Researcher: An aspartate in a loop of bacterial Endonuclease V offers its negative charge to a nanobody, whose residues are numbered sequentially here.

The target is: MNLLKEKILAIDVHYKESYAKTVGVLFHWDSESPIDIKSVNISEVKEYIPGQFYKRELPCILKLLEQIDVKTLDIIIVDGHVYINNERELGLGGHLYESLRGTIPIIGVAKKSFYNTEKVTQPLYRGKSKNPLFISSIGINTAIAMKKVEQMKGKYRIPDILKILDTKTKEN

The starting nanobody is: EVQLVESGGGLVQAGGSLRLSCAASGSLSIYRRAGWYRQAPGKQRVVVASIRKNGVTSYSNSVKGRFTISRDNAKNTVYLQMNSLKPEDTAVYYCWLRKVGEDDYWGQGTQVTVSS

Backbone model:
């Protein structure tokens, strides 16, 4: 048991014809592979509403969290933004943070930015990629969050752990 | 910039008890984790116990059931109650505090010596 290591959960959702597959990978910052992987399929997925992306995805994430002892988590990473504009309107990550009553810091790791977000995100270049990841956070300083994501294992733009997560969510 | 001062160490016979205290110079409530580690002569430092801001505790196997960690945010103090002490528990005990994603802040340590 490593009492000193931070415990991080990264979560992603992939929508299929008749259900949403939600996967969470548990890891430590220095891990090359997940410590544990949890998943859930959700058959009654809400309709997508433009501009309200989180309303479809957040319930899926919360359902997965029922399988996890969230009191032992130090950070949750989501594929998306904490804020969707410089006025700090909440995105998926911000709504998750509020659903958890601010008890767990959230890092948003997104592949694309929204217009008017330069004050709430930081671009992170990894490997030799010309395309950055966009890092946002709540409950943890964003510069620190960016440094942690930068230091994750992997030689490409997407850290190895997050690539594993993406693959698992797209599997049957 | 937080300063940590450990106290409560000393000499005790095997089977005895000690209570260590770690006073923080600032608010304890901003730290998500706190804990104790120890270093015996000629050995590497090892984590003994940790406690999260939400009260969740963890212990190394060598002290589980004998040691109890607690924190008092109102007094900005972390405690380690050590019962059923053994000569193997002889070490310098260090308090630490952690903000999420940051390096630990460390105390100067307090000596615990358990005689047979």
């Amino acid at each position: 048991m490593n009492l000193l290591k931070e415990k991080i959960l990264a979560i992603d959702v992939h929508y299929k014809e008749s259900y949403a597959k939600t996967v969470g990978v548990l890891f430590h910052w220095d891990s090359e592979s997940p410590i544990d992987i949890k998943s859930v399929n959700i058959s009654e997925v809400k309709e997508y509403i433009p501009g309200q992306f989180y309303k479809r995805e957040l319930p899926c994430i919360l359902k997965l969290l029922e399988q996890i002892d969230v009191k032992t988590l130090d950070i949750i990473i989501v594929d998306g933004h904490v804020y969707i504009n410089n006025e700090r309107e909440l995105g998926l990550g911000g709504h998750l943070y509020e659903s958890l009553r601010g008890t767990i810091p959230i890092i948003g790791v997104a592949k694309k930015s929204f217009y008017n977000t330069e004050k709430v995100t930081q671009p992170l270049y990894r490997g030799k990629s010309k395309n950055p990841l966009f890092i946002s956070s709540i409950g943890i300083n964003t510069a620190i969050a960016m440094k942690k994501v930068e230091q994750m294992k992997g030689k490409y733009r997407i850290p190895d752990i997050l690539k594993i997560l993406d693959t698992k969510t797209k599997e049957n | 910039e937080v300063q940590l001062v450990e106290s409560g160490g000393g000499l005790v016979q095997a089977g005895g008890s000690l209570r260590l205290s770690c006073a923080a110079s600032g608010s304890l409530s901003i730290y998500r984790r706190a804990g104790w580690y120890r270093q015996a002569p000629g050995k590497q430092r090892v984590v003994v116990a940790s406690i999260r801001k939400n009260g969740v505790t963890s212990y190394s196997n060598s002290v589980k059931g004998r040691f109890t960690i607690s924190r008092d945010n109102a007094k900005n103090t972390v405690y380690l109650q050590m019962n059923s002490l053994k000569p193997e528990d002889t070490a310098v005990y260090y308090c630490w505090l952690r903000k999420v994603g940051e390096d630990d802040y460390w105390g100067q340590g307090t000596q615990v010596t358990v005689s047979s």

How do they meet?

Modeller: All structures and outcomes here are computed, so however reasonable they look, none is a measurement. That aspartate, target D74, forms salt bridges with binder R33 and R52, while binder R32 hydrogen-bonds to the target backbone nearby. Binder V47, W96 and R98 gather around target L3 and L4, and binder V100 rests against target D74, I75, P105 and I140.

Researcher: Each trial mutates the incumbent, the best design so far. What happens with R33W in CDR1 and V100K in CDR3?

Modeller: The pair is disfavored by the calculation. The variant cannot be placed reliably, so its contacts are unknown. Tryptophan cannot keep the salt bridge to target D74, and lysine brings charge to a largely nonpolar patch. Either could be responsible.

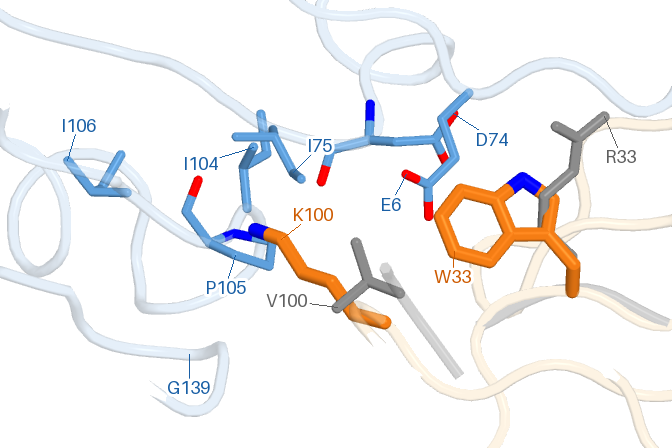
R33W and V100K laid onto the earlier pose near target D74, I75 and P105, with old side chains gray, new ones orange and target residues blue. These views use one predicted model apiece and draw its polar contacts as dashes; only those that persist from model to model count as bonds in the text.

Researcher: What about R52F, in CDR2?

Modeller: It ranks higher and becomes the incumbent. Phenylalanine keeps arginine's contact with target T72 but gives up the hydrogen bond to its backbone and the salt bridge to target D74, so the charge appears dispensable here. Elsewhere, binder Y37 and W106 gain contacts around target L3 and L4, while binder R33 loses its backbone hydrogen bonds and V47 leaves target L3. That rearrangement may contribute.

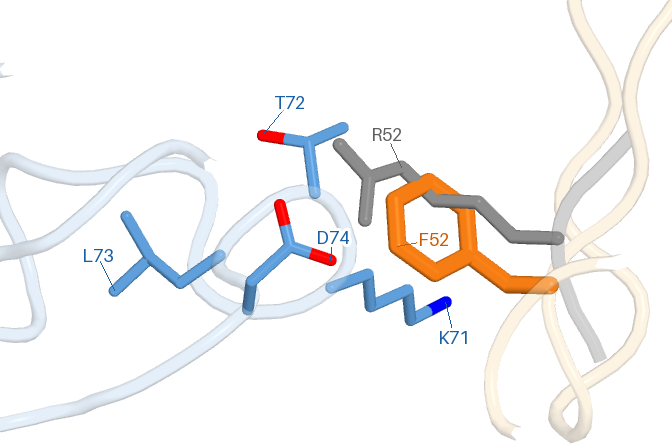
R52F beside target K71, T72 and D74.

Researcher: And V56H, in the same loop?

Modeller: The modelled interaction gets stronger, and H56 is carried forward. Valine touches target K71, whereas the larger histidine reaches both K71 and T72. The wider coverage may explain the gain, although binder R32 loses contact with target P105.

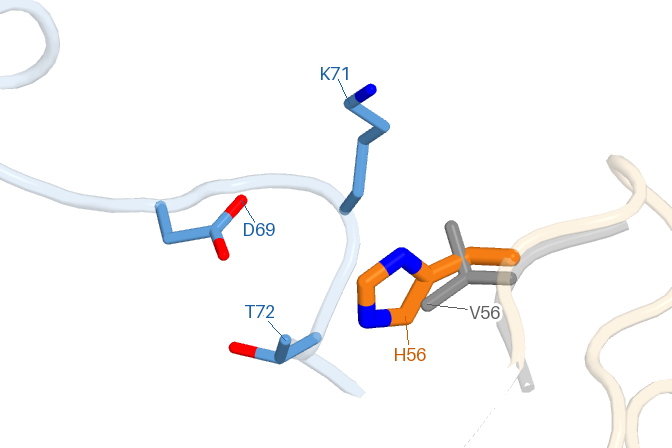
V56H near target D69, K71 and T72.

Researcher: How does F52M fare together with D104P in CDR3?

Modeller: The pair scores above the incumbent and replaces it. Methionine lies against target T72 as phenylalanine does, but is more flexible. Binder position 104 stays peripheral, grazing target L4 instead of L3, and proline may stiffen the loop. Binder R33 settles against target D74, and framework V47 and W106 gain contacts with target L3 and L4 respectively. Binder Y37 loses its hold on those leucines, and R45 leaves target M1. Neither mutation can be credited alone.

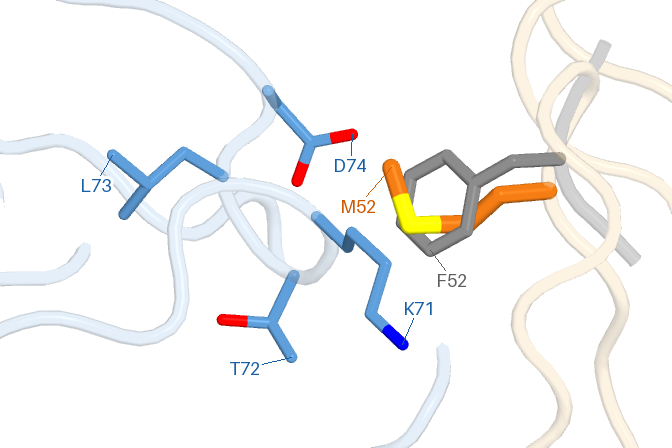
F52M beside target K71, T72 and D74.

Researcher: What does G101A do in CDR3?

Modeller: It ranks about level, so glycine stays. The backbone hydrogen bond to target E6 survives, and the added methyl touches target K148. There seems to be room for it, but no clear reward.

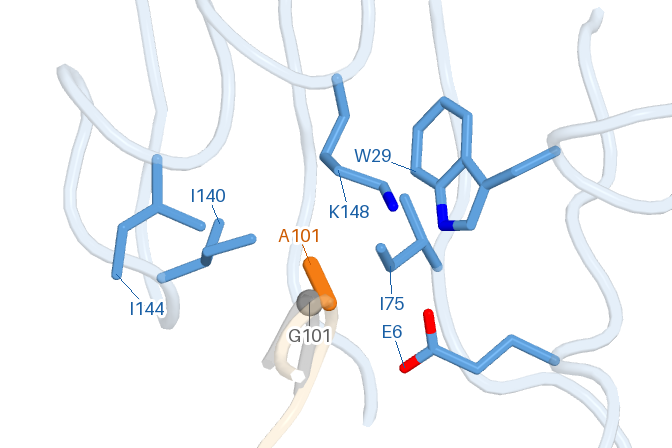
G101A among target E6, I144 and K148.

Researcher: And Y59M, in CDR2?

Modeller: The modelled interaction is essentially unchanged, and the incumbent keeps tyrosine. Both side chains only brush target M1 and L3, which suggests that the aromatic ring contributes little to the interface.

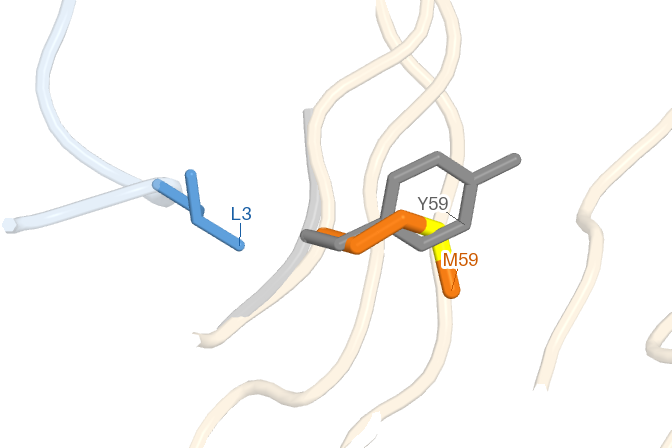
Y59M near target L3.

Researcher: Suppose R32K in CDR1 comes with V100E in CDR3?

Modeller: That variant scores below the incumbent. By now, binder R32 lies against target D74, forms a salt bridge with it, and hydrogen-bonds to the backbone of target L73, D74 and T103. Lysine retains only the L73 bond, plausibly because its amine cannot span the same partners as arginine's broad guanidinium group. Glutamate stays against target I75 and P105 but loses I140, and its charge seems ill suited to those neighbors. Binder P104 gains contact with target L4. The two mutations' effects cannot be separated.

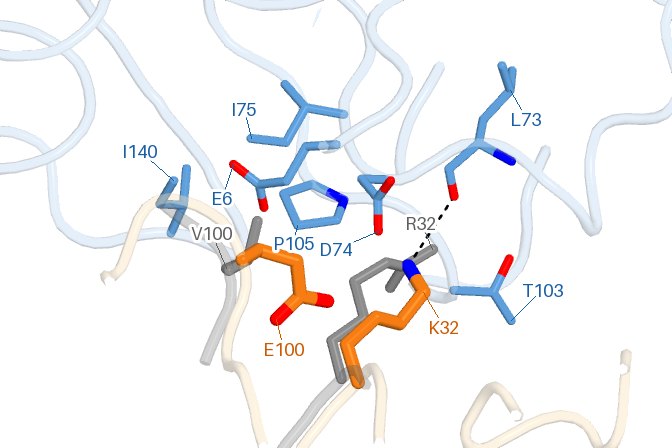
R32K and V100E with target L73, D74, I75, T103, P105 and I140.

Researcher: What of R32Y combined with Y59V?

Modeller: The combination ranks far lower. Tyrosine trades arginine's whole polar network for contact with target P105, and valine loses the faint contacts of position 59. Binder R33 also loosens against target D74 and binder R98 leaves target E6, though binder H56 regains target K71. The lost arginine is the likelier cause, but this trial does not isolate it.

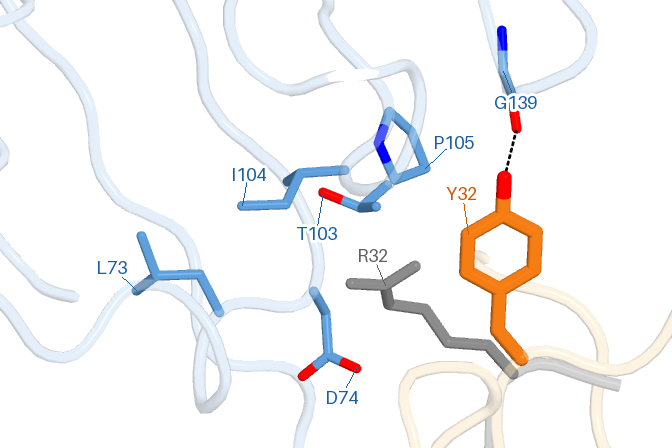
R32Y near target L73, D74, T103 and P105.

Researcher: How about R33K with S50N in CDR2?

Modeller: The modelled interaction gets weaker. Lysine preserves the salt bridge to target D74 but not arginine's snug fit against it. Asparagine hydrogen-bonds to the backbone of target L3, which serine only skims. Binder S58 gains contact with that leucine, while binder V47 loses target L4. Keeping the charge and adding a hydrogen bond is not enough, though either mutation could carry the cost.

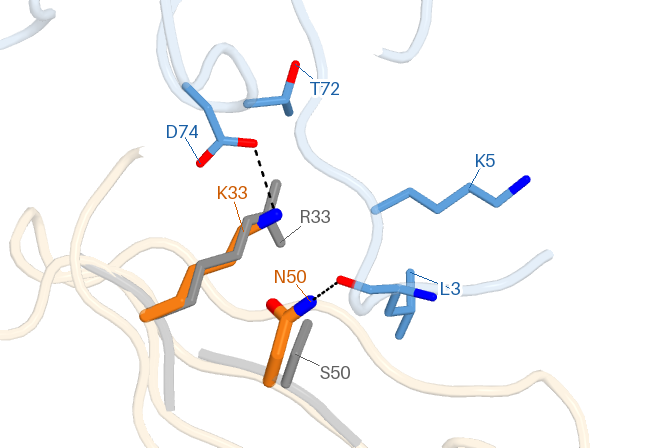
R33K and S50N with target L3, K5, T72 and D74.

Researcher: What does the calculation make of M52Y?

Modeller: It is strongly disfavored. Tyrosine keeps contact with target T72 and adds a hydrogen bond to its backbone. Binder R33 regains backbone bonds to target L3 and K5 but fits less closely against D74, and binder N54 loses its bond to the backbone of target K71. Since phenylalanine is favored earlier, a ring alone is unlikely to be the problem. The hydroxyl may shift the pose, but the contacts do not explain so large a drop.

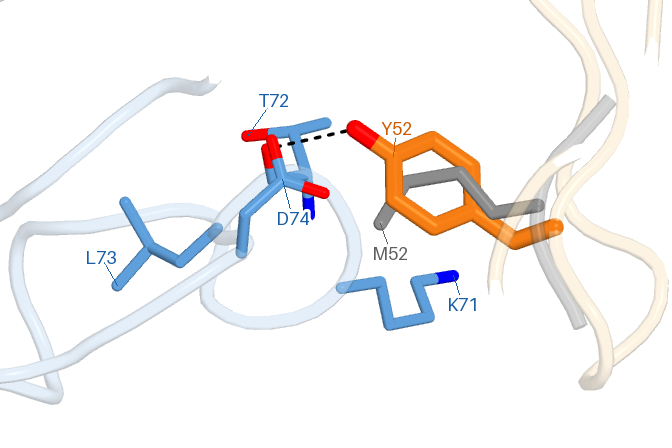
M52Y beside target K71, T72 and D74.

Researcher: And R33H by itself?

Modeller: It ranks lower. Histidine still touches target D74 and hydrogen-bonds to it, but the salt bridge is gone, as expected for a shorter, mostly neutral side chain. Binder M52 gains target K71, while binder V47 and W106 both lose target L4. A hydrogen bond seems an incomplete substitute for arginine's charge and reach.

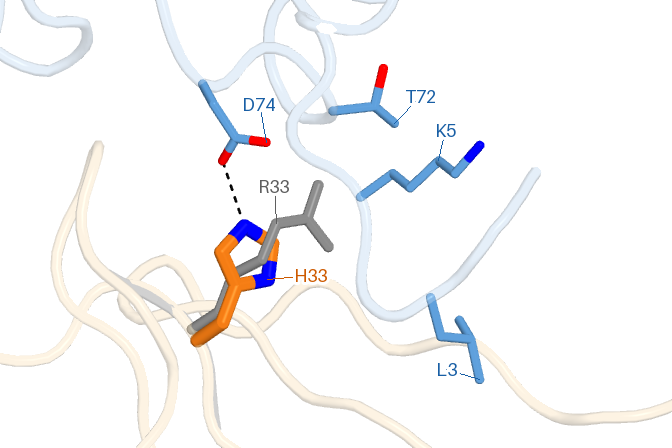
R33H near target L3, K5 and D74.

Researcher: What happens with S58G, in CDR2?

Modeller: It scores about the same and is not kept. Serine and glycine both make only glancing contact with target L3. Binder V47 loses target L4 at no evident cost, so that contact alone probably counts for little.

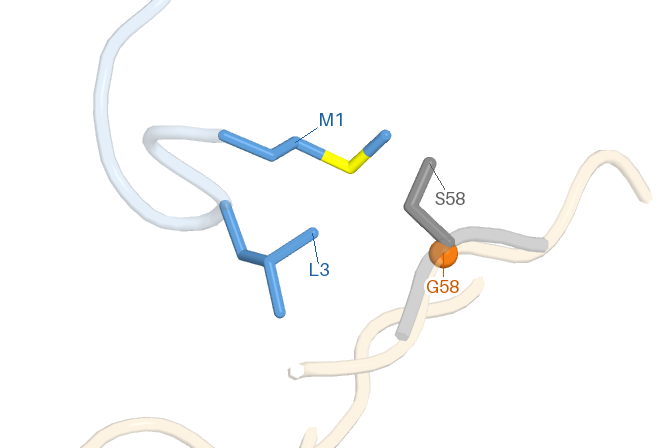
S58G near target M1 and L3.

Researcher: And S58A?

Modeller: The ranking hardly moves, and serine remains. Alanine grazes target L3 in the same way. Together with the glycine result, this suggests that the serine hydroxyl does little for the modelled interaction.

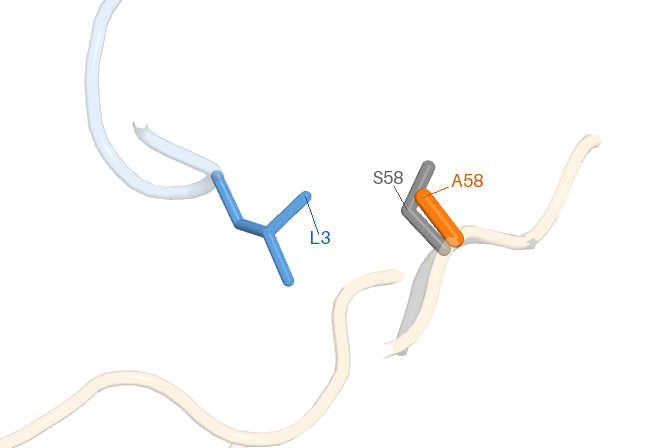
S58A near target L3.

Researcher: How does R33Y compare?

Modeller: It scores far below the incumbent. No dependable binding arrangement emerges, so there are no new contacts to describe. Tyrosine cannot form arginine's salt bridge to target D74, and its rigid ring may fit poorly. That reading agrees with the earlier variant containing tryptophan here.

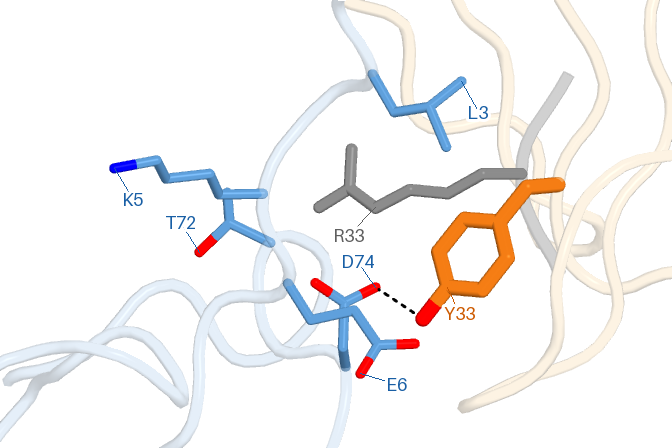
R33Y with target L3, K5, E6 and D74.

Researcher: What about G101D?

Modeller: The modelled interaction gets much weaker. The variant's placement is too uncertain to say whether the backbone hydrogen bond to target E6 survives. Aspartate would put a negative charge near that glutamate and several nonpolar side chains, so repulsion or crowding is a reasonable guess.

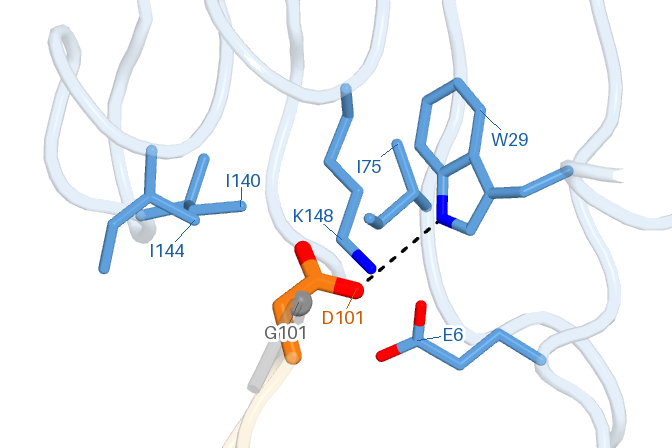
G101D among target E6, W29, I75, I140 and I144.

Researcher: And G101L?

Modeller: This is heavily disfavored by the calculation. Leucine keeps the backbone bond to target E6 and touches target W29, I75, I140, I144 and K148, while binder E102 loses target I144. Those added contacts look attractive and do not explain the result. With alanine tolerated but aspartate and leucine both disfavored, the loop may simply need a very small residue here.

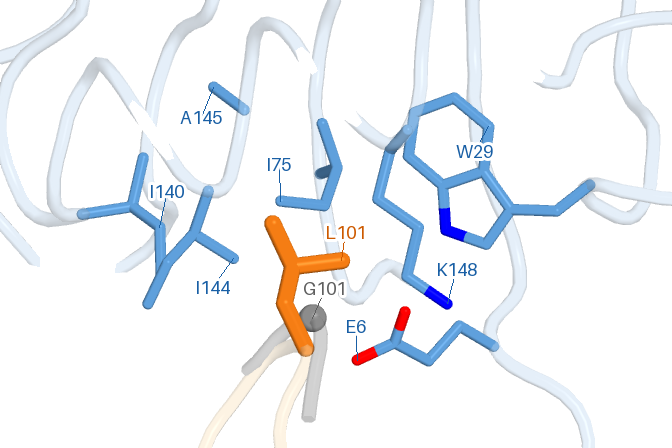
G101L among target E6, W29, I75, I140, I144 and K148.

Researcher: What does R32H do on its own?

Modeller: It ranks much lower. Histidine touches and hydrogen-bonds to target D74, but loses the salt bridge and arginine's bonds to the target backbone at L73, D74 and T103. Binder R33, R98 and W106 also lose close contacts with target D74, E6 and L4 respectively, although binder H56 regains target K71. This single mutation supports the inference that R32 anchors the interface.

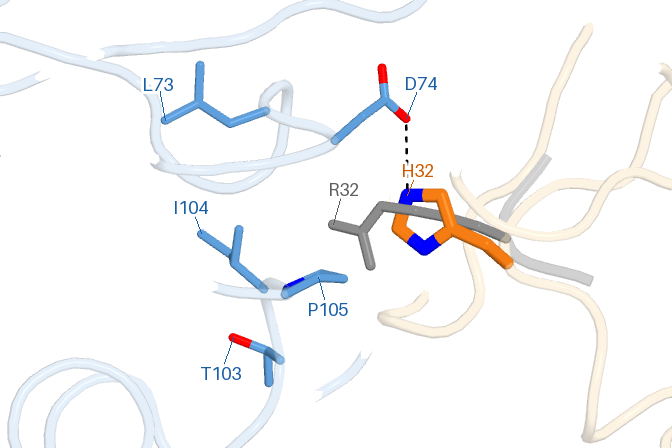
R32H near target L73, D74, T103 and P105.

Researcher: Which design comes out best overall?

Modeller: The one carrying R52M, V56H and D104P relative to the start. It ranks far higher than the starting nanobody, with moderate confidence in its predicted interface.

Its sequence is: EVQLVESGGGLVQAGGSLRLSCAASGSLSIYRRAGWYRQAPGKQRVVVASIMKNGHTSYSNSVKGRFTISRDNAKNTVYLQMNSLKPEDTAVYYCWLRKVGEDPYWGQGTQVTVSS

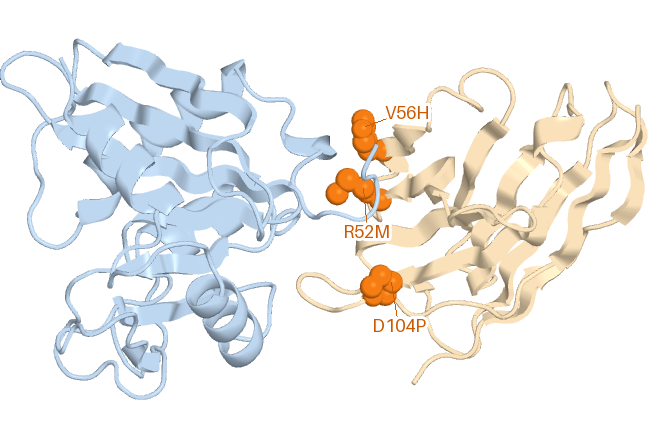
The whole final complex, with the target pale blue, the binder pale orange and side chains that differ from the start as orange spheres.

Researcher: So what does this target want from a binder?

Modeller: The predictions favor arginines at binder positions 32 and 33, both pairing with target D74, with R32 also reaching the surrounding backbone. They favor a nonpolar side chain at binder 52, methionine or phenylalanine, and histidine at 56, both against target T72. Proline at binder 104 is supported only alongside M52.

Binder V100 covers target I75, P105 and I140, and probably should stay nonpolar, though its charged replacements appear only with other mutations. Binder 101 suits glycine or alanine, with its backbone bonded to target E6. Binder V47, W96, R98 and W106 surround target L4, but their roles are untested by mutation. Binder 58 and 59 look peripheral.

The predictions argue against replacing either CDR1 arginine, placing tyrosine at 52, or putting a bulky or acidic residue at 101, even when a mutation brings new contacts.